Student: A leucine on a loop of the target sits among residues from both antibody chains. The target is a DUF2513 domain-containing protein from the Terrabacteria group.

Target sequence: MKRDLDIIIQVLKYIEEHNTATNTIVVELEEYETEEEKENVQYQVQLLREAGYIEAKATLSPYQFYVKTMTWKGHDFLDAARDQSVVEKAKDLVKRKGLEFSTLPIDIAKDYLVHTLKSMIGL

Starting antibody Fv: VH: EVKLVESGGDLVKPGGSLKLSCAASGFTISKYNMSWVRQTPDKRLEWVATILKVAGSTYYPDSVKGRFTISRDNAKNTLYLQMSSLKSEDTAMYYCARIEITPDTGVDYWGQGTTVTVSS VL: DIELTQSPSSLTVTAGEKVTMSCKSSQSLLDWGYIEPGLTWYQQKPGQPPKLLIYWASKRASGVPDRFTGSGSGRDFTLTISSVQAEDLAVYYCQNDDDFKITFGAGTKLELK

Computed backbone of the complex, before any changes:
Amino acid sequence: MKRDLDIIIQVLKYIEEHNTATNTIVVELEEYETEEEKENVQYQVQLLREAGYIEAKATLSPYQFYVKTMTWKGHDFLDAARDQSVVEKAKDLVKRKGLEFSTLPIDIAKDYLVHTLKSMIGL
Amino acid sequence: EVKLVESGGDLVKPGGSLKLSCAASGFTISKYNMSWVRQTPDKRLEWVATILKVAGSTYYPDSVKGRFTISRDNAKNTLYLQMSSLKSEDTAMYYCARIEITPDTGVDYWGQGTTVTVSS
Amino acid sequence: DIELTQSPSSLTVTAGEKVTMSCKSSQSLLDWGYIEPGLTWYQQKPGQPPKLLIYWASKRASGVPDRFTGSGSGRDFTLTISSVQAEDLAVYYCQNDDDFKITFGAGTKLELK
Repeated sequence: MKRDLDIIIQVLKYIEEHNTATNTIVVELEEYETEEEKENVQYQVQLLREAGYIEAKATLSPYQFYVKTMTWKGHDFLDAARDQSVVEKAKDLVKRKGLEFSTLPIDIAKDYLVHTLKSMIGL
Repeated sequence: EVKLVESGGDLVKPGGSLKLSCAASGFTISKYNMSWVRQTPDKRLEWVATILKVAGSTYYPDSVKGRFTISRDNAKNTLYLQMSSLKSEDTAMYYCARIEITPDTGVDYWGQGTTVTVSS
Repeated sequence: DIELTQSPSSLTVTAGEKVTMSCKSSQSLLDWGYIEPGLTWYQQKPGQPPKLLIYWASKRASGVPDRFTGSGSGRDFTLTISSVQAEDLAVYYCQNDDDFKITFGAGTKLELK
């Protein structure tokens, strides 16, 4: 399985939408319904924890992550990726260069998102 | 029809090395999280290693970390435990296990075990 | 790290009696809001590997008779056998799964008169 920035953005949005100061959550993305797809979502959560974007614990049985909170680093990335039109425009820009956004190094992906956001607001 | 068969247990001296094998049949080993669990002579169960189906990530308790390596050969459908710097406290029956439980199942699988004895 | 304390270490009972055994966790298993408590009970008969008995604190594994009941939450978990049968002679282990760390209790040995 590979890191997928498209799923990662959806995971971070889900966490922001559902997480409170006192709860923990399991990320369940509606469009990922098969066991293999759900496992892939949990793998993206695992990578986010390893990268310091979220605080979470896991179980082996089932293989599942329980997210406590998003870190500053996670929020900072999500702030650049929050608006879907920003993300889609950034994807178009990357595609014109012959690359796929979902496979970019995260710092480069963030740069495209920030650039797109600046352009859209007249900076 | 799921079956796990351990082999490679032996008598070894302290500081020695040993590689255990676990042949799996009835399922594809790379599709499941796989573990080694040992049972010491006093009948205590101790988790030793896990390899995840996802990315082949590996996990160990501090007692064996750096000395034991779990691995798999998907072509042979076989799980391994490479043990080094063996100590007398590593003496145990070593079980290969598929202990991942999903909402729809409610079954685990263990082999019959292979005995490792570490003695001078 | 989580420690699991089982009590009693052994029980001797007559067939047909009700048996209750305890597994206590050093930390609440609810601290991280686990939807499914990660506590498992294993049965190990003489000369056999462990066998799954109860998972997620209270769900019976496939083929496990109704006389086996798991219960509890937080720190305190119980395995109950409502009417002990001769084939229930075994050691019973609890097990926790927390952040890929697996911990076993020391076991409760069930013996029949």

How is that leucine held?

Tutor: That is L60, numbering each chain sequentially; I mark antibody residues heavy or light and leave target residues bare. Heavy N33, heavy T50 and light F100 lie against it, while light D97 hydrogen-bonds to the backbone of L60 and S61. All structures and outcomes here come from comparing computed models of the interface, not from measurement.

Student: What do heavy L52→F, V54→Q and Y59→F, with light I102→V, do to binding?

Tutor: They weaken predicted binding. Both new phenylalanines reach L60, but heavy Q54 meets only E36, where valine touched E39, Y43 and Y63. Light 102 grazes L60 either way. Losing the tyrosine contacts at heavy 54 may outweigh the gains.

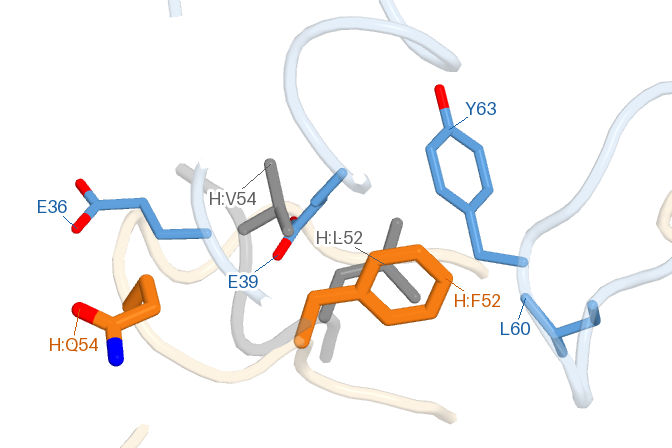
Heavy V54→Q and L52→F near E36, E39, L60 and Y63, with old side chains overlaid in gray, new ones in orange and target residues in blue. Only one of the repeated predictions is pictured each time, with dashes for its possible hydrogen bonds; some don't hold up in repeat predictions, and the text doesn't count them.

Student: Would heavy L52→I with light D97→F and D99→L be preferred over the starting design?

Tutor: No, the start is predicted to bind far better. The variant cannot be placed reliably, so its contacts are unknown. Hydrophobic side chains cannot reproduce light D97's hydrogen bonds or light D99's salt bridge to R49, which may be the trouble.

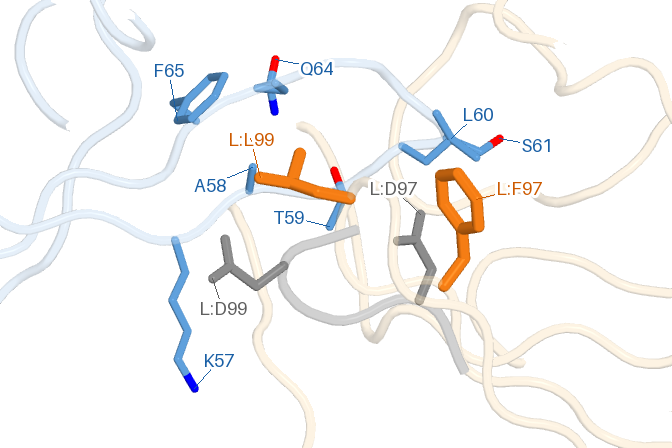
Light D97→F and D99→L, laid onto the earlier pose beside K57 through S61.

Student: Do light D97→I and D99→Q weaken binding?

Tutor: Yes, severely in the prediction, again without a trustworthy pose. Glutamine keeps light 99 polar, but both negative charges go, and isoleucine has no side-chain oxygen to offer the loop's backbone. Either substitution could be responsible.

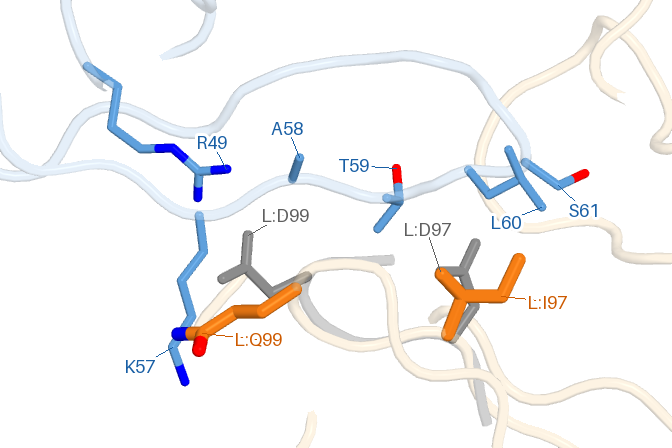
Light D97→I and D99→Q, superimposed on the earlier pose near R49, K57, L60 and S61.

Student: Briefly: heavy S35→L, S57→L and I99→S, plus light D97→V, and binding?

Tutor: They impair it in the model. Heavy L57 gains Y43 and Y63, heavy S99 hydrogen-bonds to S61, and heavy 35 still has no steady contact. Light V97 touches L60 but loses both of aspartate's bonds to the backbone, and light I35 leaves Y66. The gains apparently fail to cover those losses.

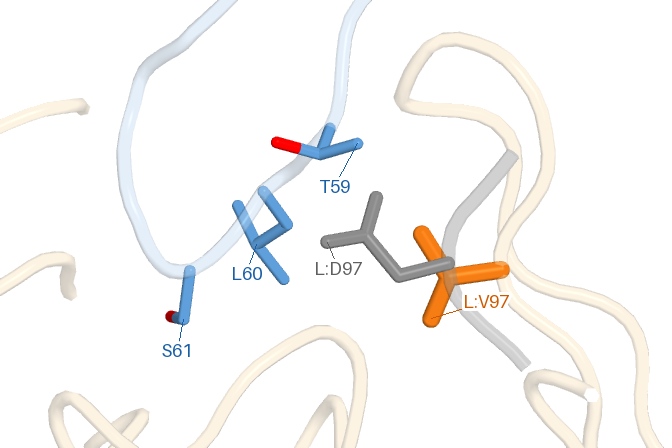
Light D97→V beside T59, L60 and S61.

Student: What do heavy L52→I and light D98→W and F100→S do to binding?

Tutor: They strengthen predicted binding, and this becomes the working design. Light 98 trades a salt bridge with K57 for a broad indole ring lying across K57, A58, T59 and Y66. Light S100 gives up phenylalanine's packing but bonds to A58, backbone to backbone. Heavy I52 keeps Y63 and adds E39, while heavy N33 gains a bond to L60's backbone. Moving the bulk from light 100 to light 98 may seat that loop better along the target's strand, though no substitution is tested alone.

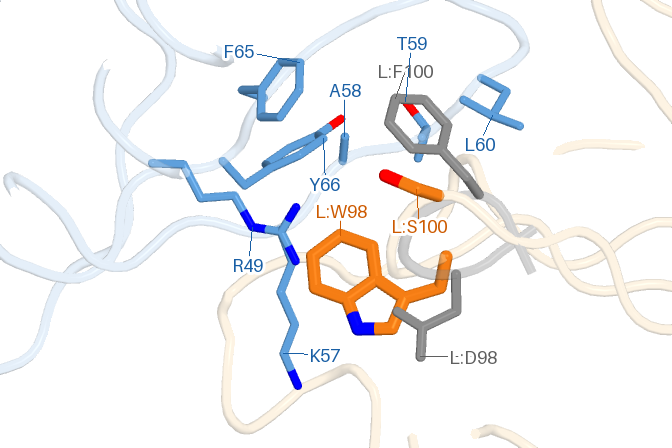
Light D98→W and F100→S near K57, A58, T59, F65 and Y66.

Student: Would heavy S57→A, Y59→P and I99→T be preferred over the working design?

Tutor: No, the working design is expected to bind better. Its heavy Y59 hydrogen-bonds to Q46 and rests against L60 and Y63; proline keeps only L60 and may strain the backbone. Heavy 57 stays marginal, and heavy T99's new backbone bond to S61 seems too little to compensate.

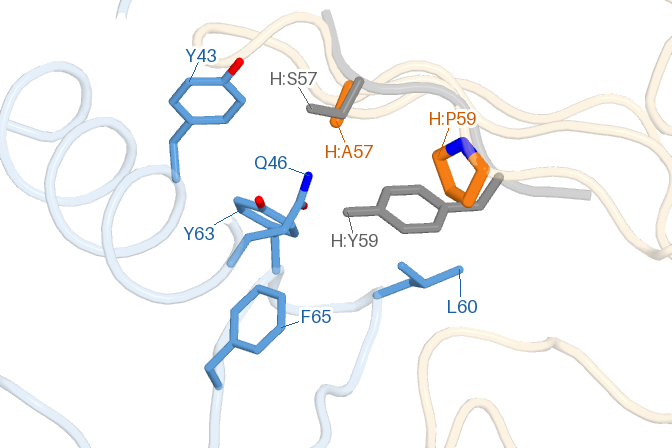
Heavy Y59→P and S57→A near Y43, Q46, L60 and Y63.

Student: Does heavy S57→K with light D97→S and W98→L weaken binding?

Tutor: Yes, the predicted loss is large, and no dependable pose emerges. Serine is shorter than aspartate and uncharged, leucine offers less surface than tryptophan, and lysine adds length where serine only brushed the target. Any of these might contribute.

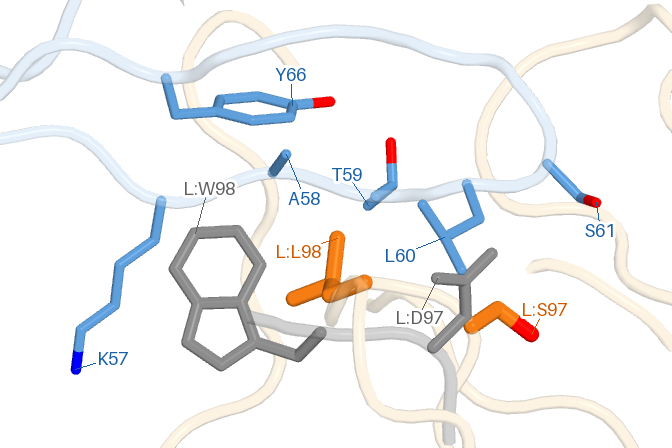
Light W98→L and D97→S, laid onto the earlier pose near K57, L60, S61 and Y66.

Student: Briefly: heavy V54→M and D108→E, and binding?

Tutor: They improve it in the model, and both carry forward. Heavy M54 keeps E36, E39 and a backbone hydrogen bond to E39, while exchanging M1 for E35. Glutamates have nonpolar stems, which a long methionine can plausibly lie along. Heavy 108 has no steady contact before or after, so methionine is the likelier cause, though unproven.

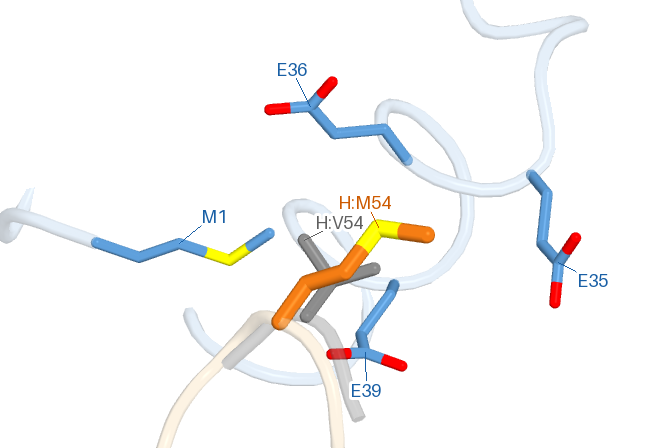
Heavy V54→M among M1, E35, E36 and E39.

Student: What do heavy S57→R and light D97→E do to binding?

Tutor: They sharply weaken predicted binding. Yet heavy R57 keeps the hydrogen bond to Q46 and adds a salt bridge to E50, and light E97 still bonds to the backbone of L60 and S61. Heavy 53 through 55 lose some packing on the glutamates, perhaps because longer side chains shift the fit, but the contacts do not explain so large a drop.

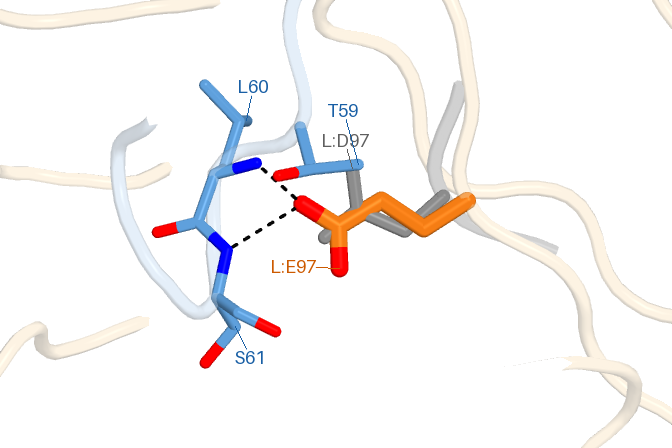
Light D97→E beside T59, L60 and S61.

Student: Would heavy I101→T with light D97→Q be preferred for engaging the target?

Tutor: No, the working design is predicted to bind far better. Heavy T101 loses the backbone bond to S61. Light Q97 retains the loop hydrogen bonds but lacks the charge and no longer packs against L60. Heavy M54 and heavy A55 also lose their backbone bonds to E39, suggesting a disturbance that spreads across the interface.

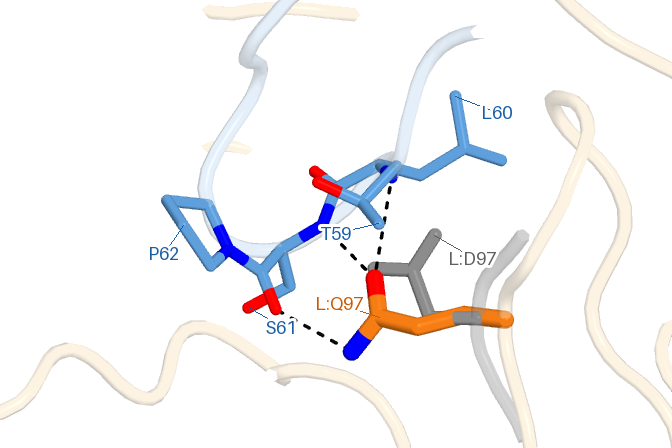
Light D97→Q alongside T59 through P62.

Student: Do heavy N33→H and Y59→N weaken binding?

Tutor: Yes, greatly, by the prediction. Heavy H33 touches L60 and Y63 but forfeits asparagine's bond to the L60 backbone. Heavy N59 makes none of tyrosine's contacts, and heavy W47 and heavy T50 come off L60 too. The leucine's enclosure seems to open, despite new contacts from light W56 to S61 and P62.

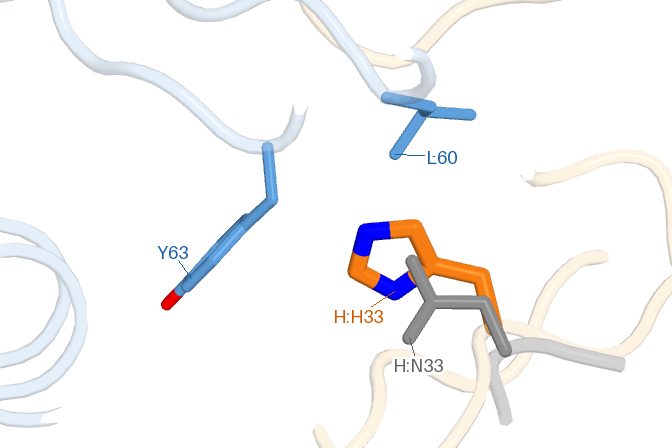
Heavy N33→H near L60 and Y63, with the old binder laid onto the new pose.

Student: Briefly: heavy M54→F, Y59→F, I99→L and E100→A, and binding?

Tutor: They improve modelled binding, and all four join the working design. Heavy F54 keeps methionine's contacts with the three glutamates. Heavy F59 loses the Q46 bond but still covers L60 and Y63. Heavy L99 now packs against S61; the backbone bonds from heavy 99 and 101 to that serine go, and heavy T105 supplies a new hydrogen bond. Heavy A100 removes a negative charge close to E35. Relief of that repulsion is a plausible reason, but this round cannot assign the credit.

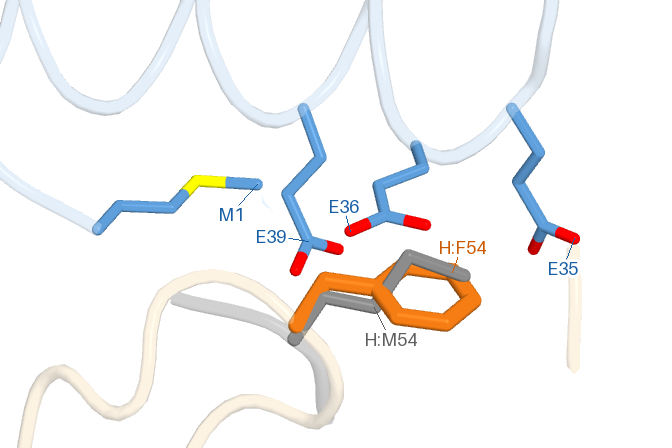
Heavy M54→F among M1, E35, E36 and E39.

Student: What do heavy F59→Y and light S100→F do to binding?

Tutor: They weaken it greatly in the prediction. Both restore starting residues. Heavy Y59 regains its Q46 bond, and light F100 touches Q46, A58, L60 and F65 but loses the backbone bond to A58. Heavy K53 and heavy A55 also lose packing on the helix. Since earlier improvements tolerated this tyrosine, I suspect the bulk at light 100.

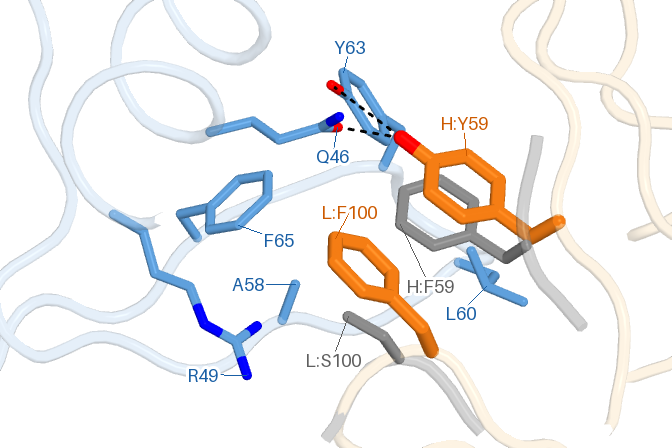
Light S100→F and heavy F59→Y near Q46, A58, L60, Y63 and F65.

Student: Would heavy N33→L and K53→R be preferred over the working design?

Tutor: No, the working design has better predicted binding. Heavy L33 cannot make asparagine's hydrogen bond and hardly reaches L60. Heavy K53 forms salt bridges with both E35 and E39, whereas arginine bridges only to E35 and meets E39 through its backbone. Both substitutions may cost useful polar contacts.

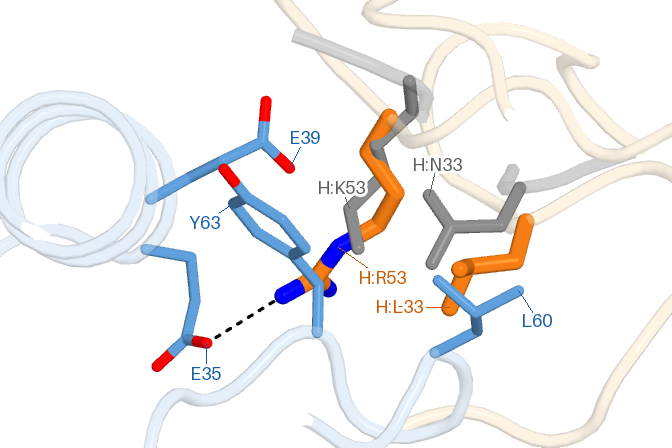
Heavy K53→R and N33→L with E35, E39, L60 and Y63.

Student: Do heavy F54→Y and G106→N, with light D97→E, weaken binding?

Tutor: Yes, the computed loss is large. Heavy Y54 gains a hydrogen bond to E35 but loses the backbone bond to E39, and heavy N106 has no steady contact. Light E97 keeps its loop bonds while its packing shifts from T59 to S61, and heavy W47 leaves L60. Glutamate's extra carbon may again displace the fit.

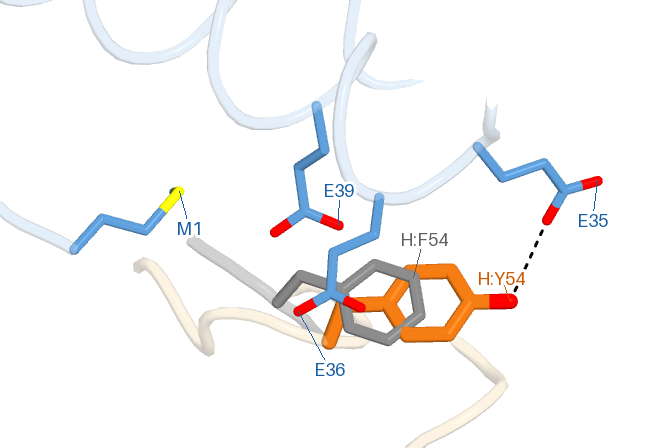
Heavy F54→Y among M1, E35, E36 and E39.

Student: Briefly: heavy F54→S and D104→N, light D97→E and S100→L, and binding?

Tutor: They badly impair predicted binding. Heavy S54 reaches only E36 of the three glutamates, and light L100 gains packing at the expense of the backbone bond to A58. Heavy N104 adds a backbone bond to S61 and light E97 keeps its loop bonds, apparently without offsetting the losses.

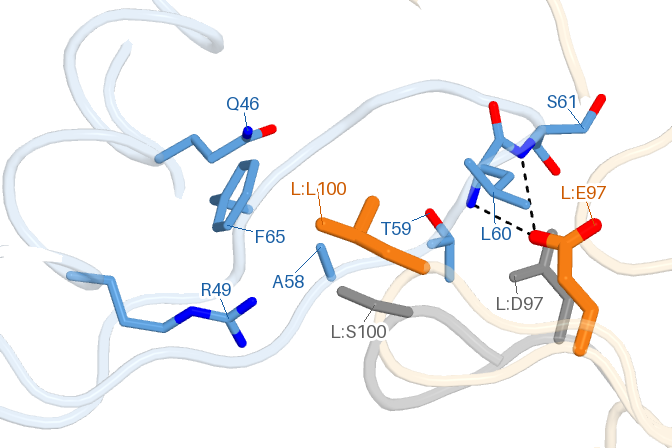
Light D97→E and S100→L near A58, T59, L60, S61 and F65.

Student: Which design comes out best overall?

Tutor: The working design from round twelve, predicted to bind far better than the start, with a confidently modelled interface. It carries heavy L52→I, V54→F, Y59→F, I99→L, E100→A and D108→E, plus light D98→W and F100→S.

Final sequence: VH: EVKLVESGGDLVKPGGSLKLSCAASGFTISKYNMSWVRQTPDKRLEWVATIIKFAGSTFYPDSVKGRFTISRDNAKNTLYLQMSSLKSEDTAMYYCARLAITPDTGVEYWGQGTTVTVSS VL: DIELTQSPSSLTVTAGEKVTMSCKSSQSLLDWGYIEPGLTWYQQKPGQPPKLLIYWASKRASGVPDRFTGSGSGRDFTLTISSVQAEDLAVYYCQNDWDSKITFGAGTKLELK

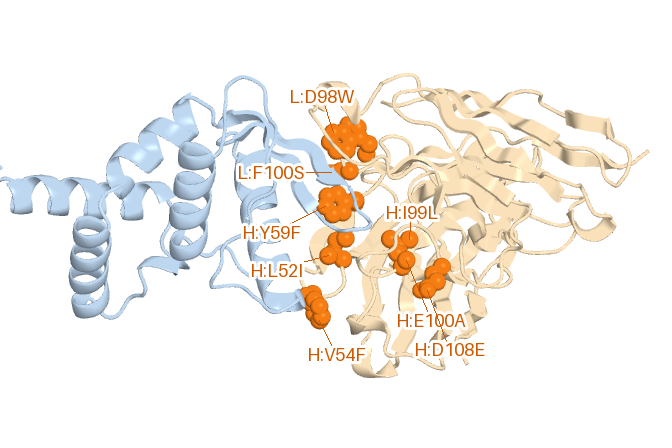
The whole final complex, with the target pale blue, the binder pale orange and side chains that differ from the start as orange spheres.

Student: So what does this target want from a binder?

Tutor: The predictions favor surrounding L60 with nonpolar surface, from heavy W47, T50 and F59 and light I102, while short polar side chains, heavy N33 and light D97, bond to the loop's backbone. Every round that replaces light D97 fares worse, even with glutamate, although it is never changed alone.

Along the strand from K57 to T59, they favor a broad aromatic at light 98, an aspartate at light 99 and a small serine at light 100 that leaves the backbone free to pair with A58. At the acidic helix, they favor lysine at heavy 53, a large hydrophobic side chain at heavy 54 and no negative charge at heavy 100.

With substitutions always made in groups, the cautions are inferences too: avoid replacing light D97 or heavy N33, removing the ring at heavy 59, or adding bulk at light 100.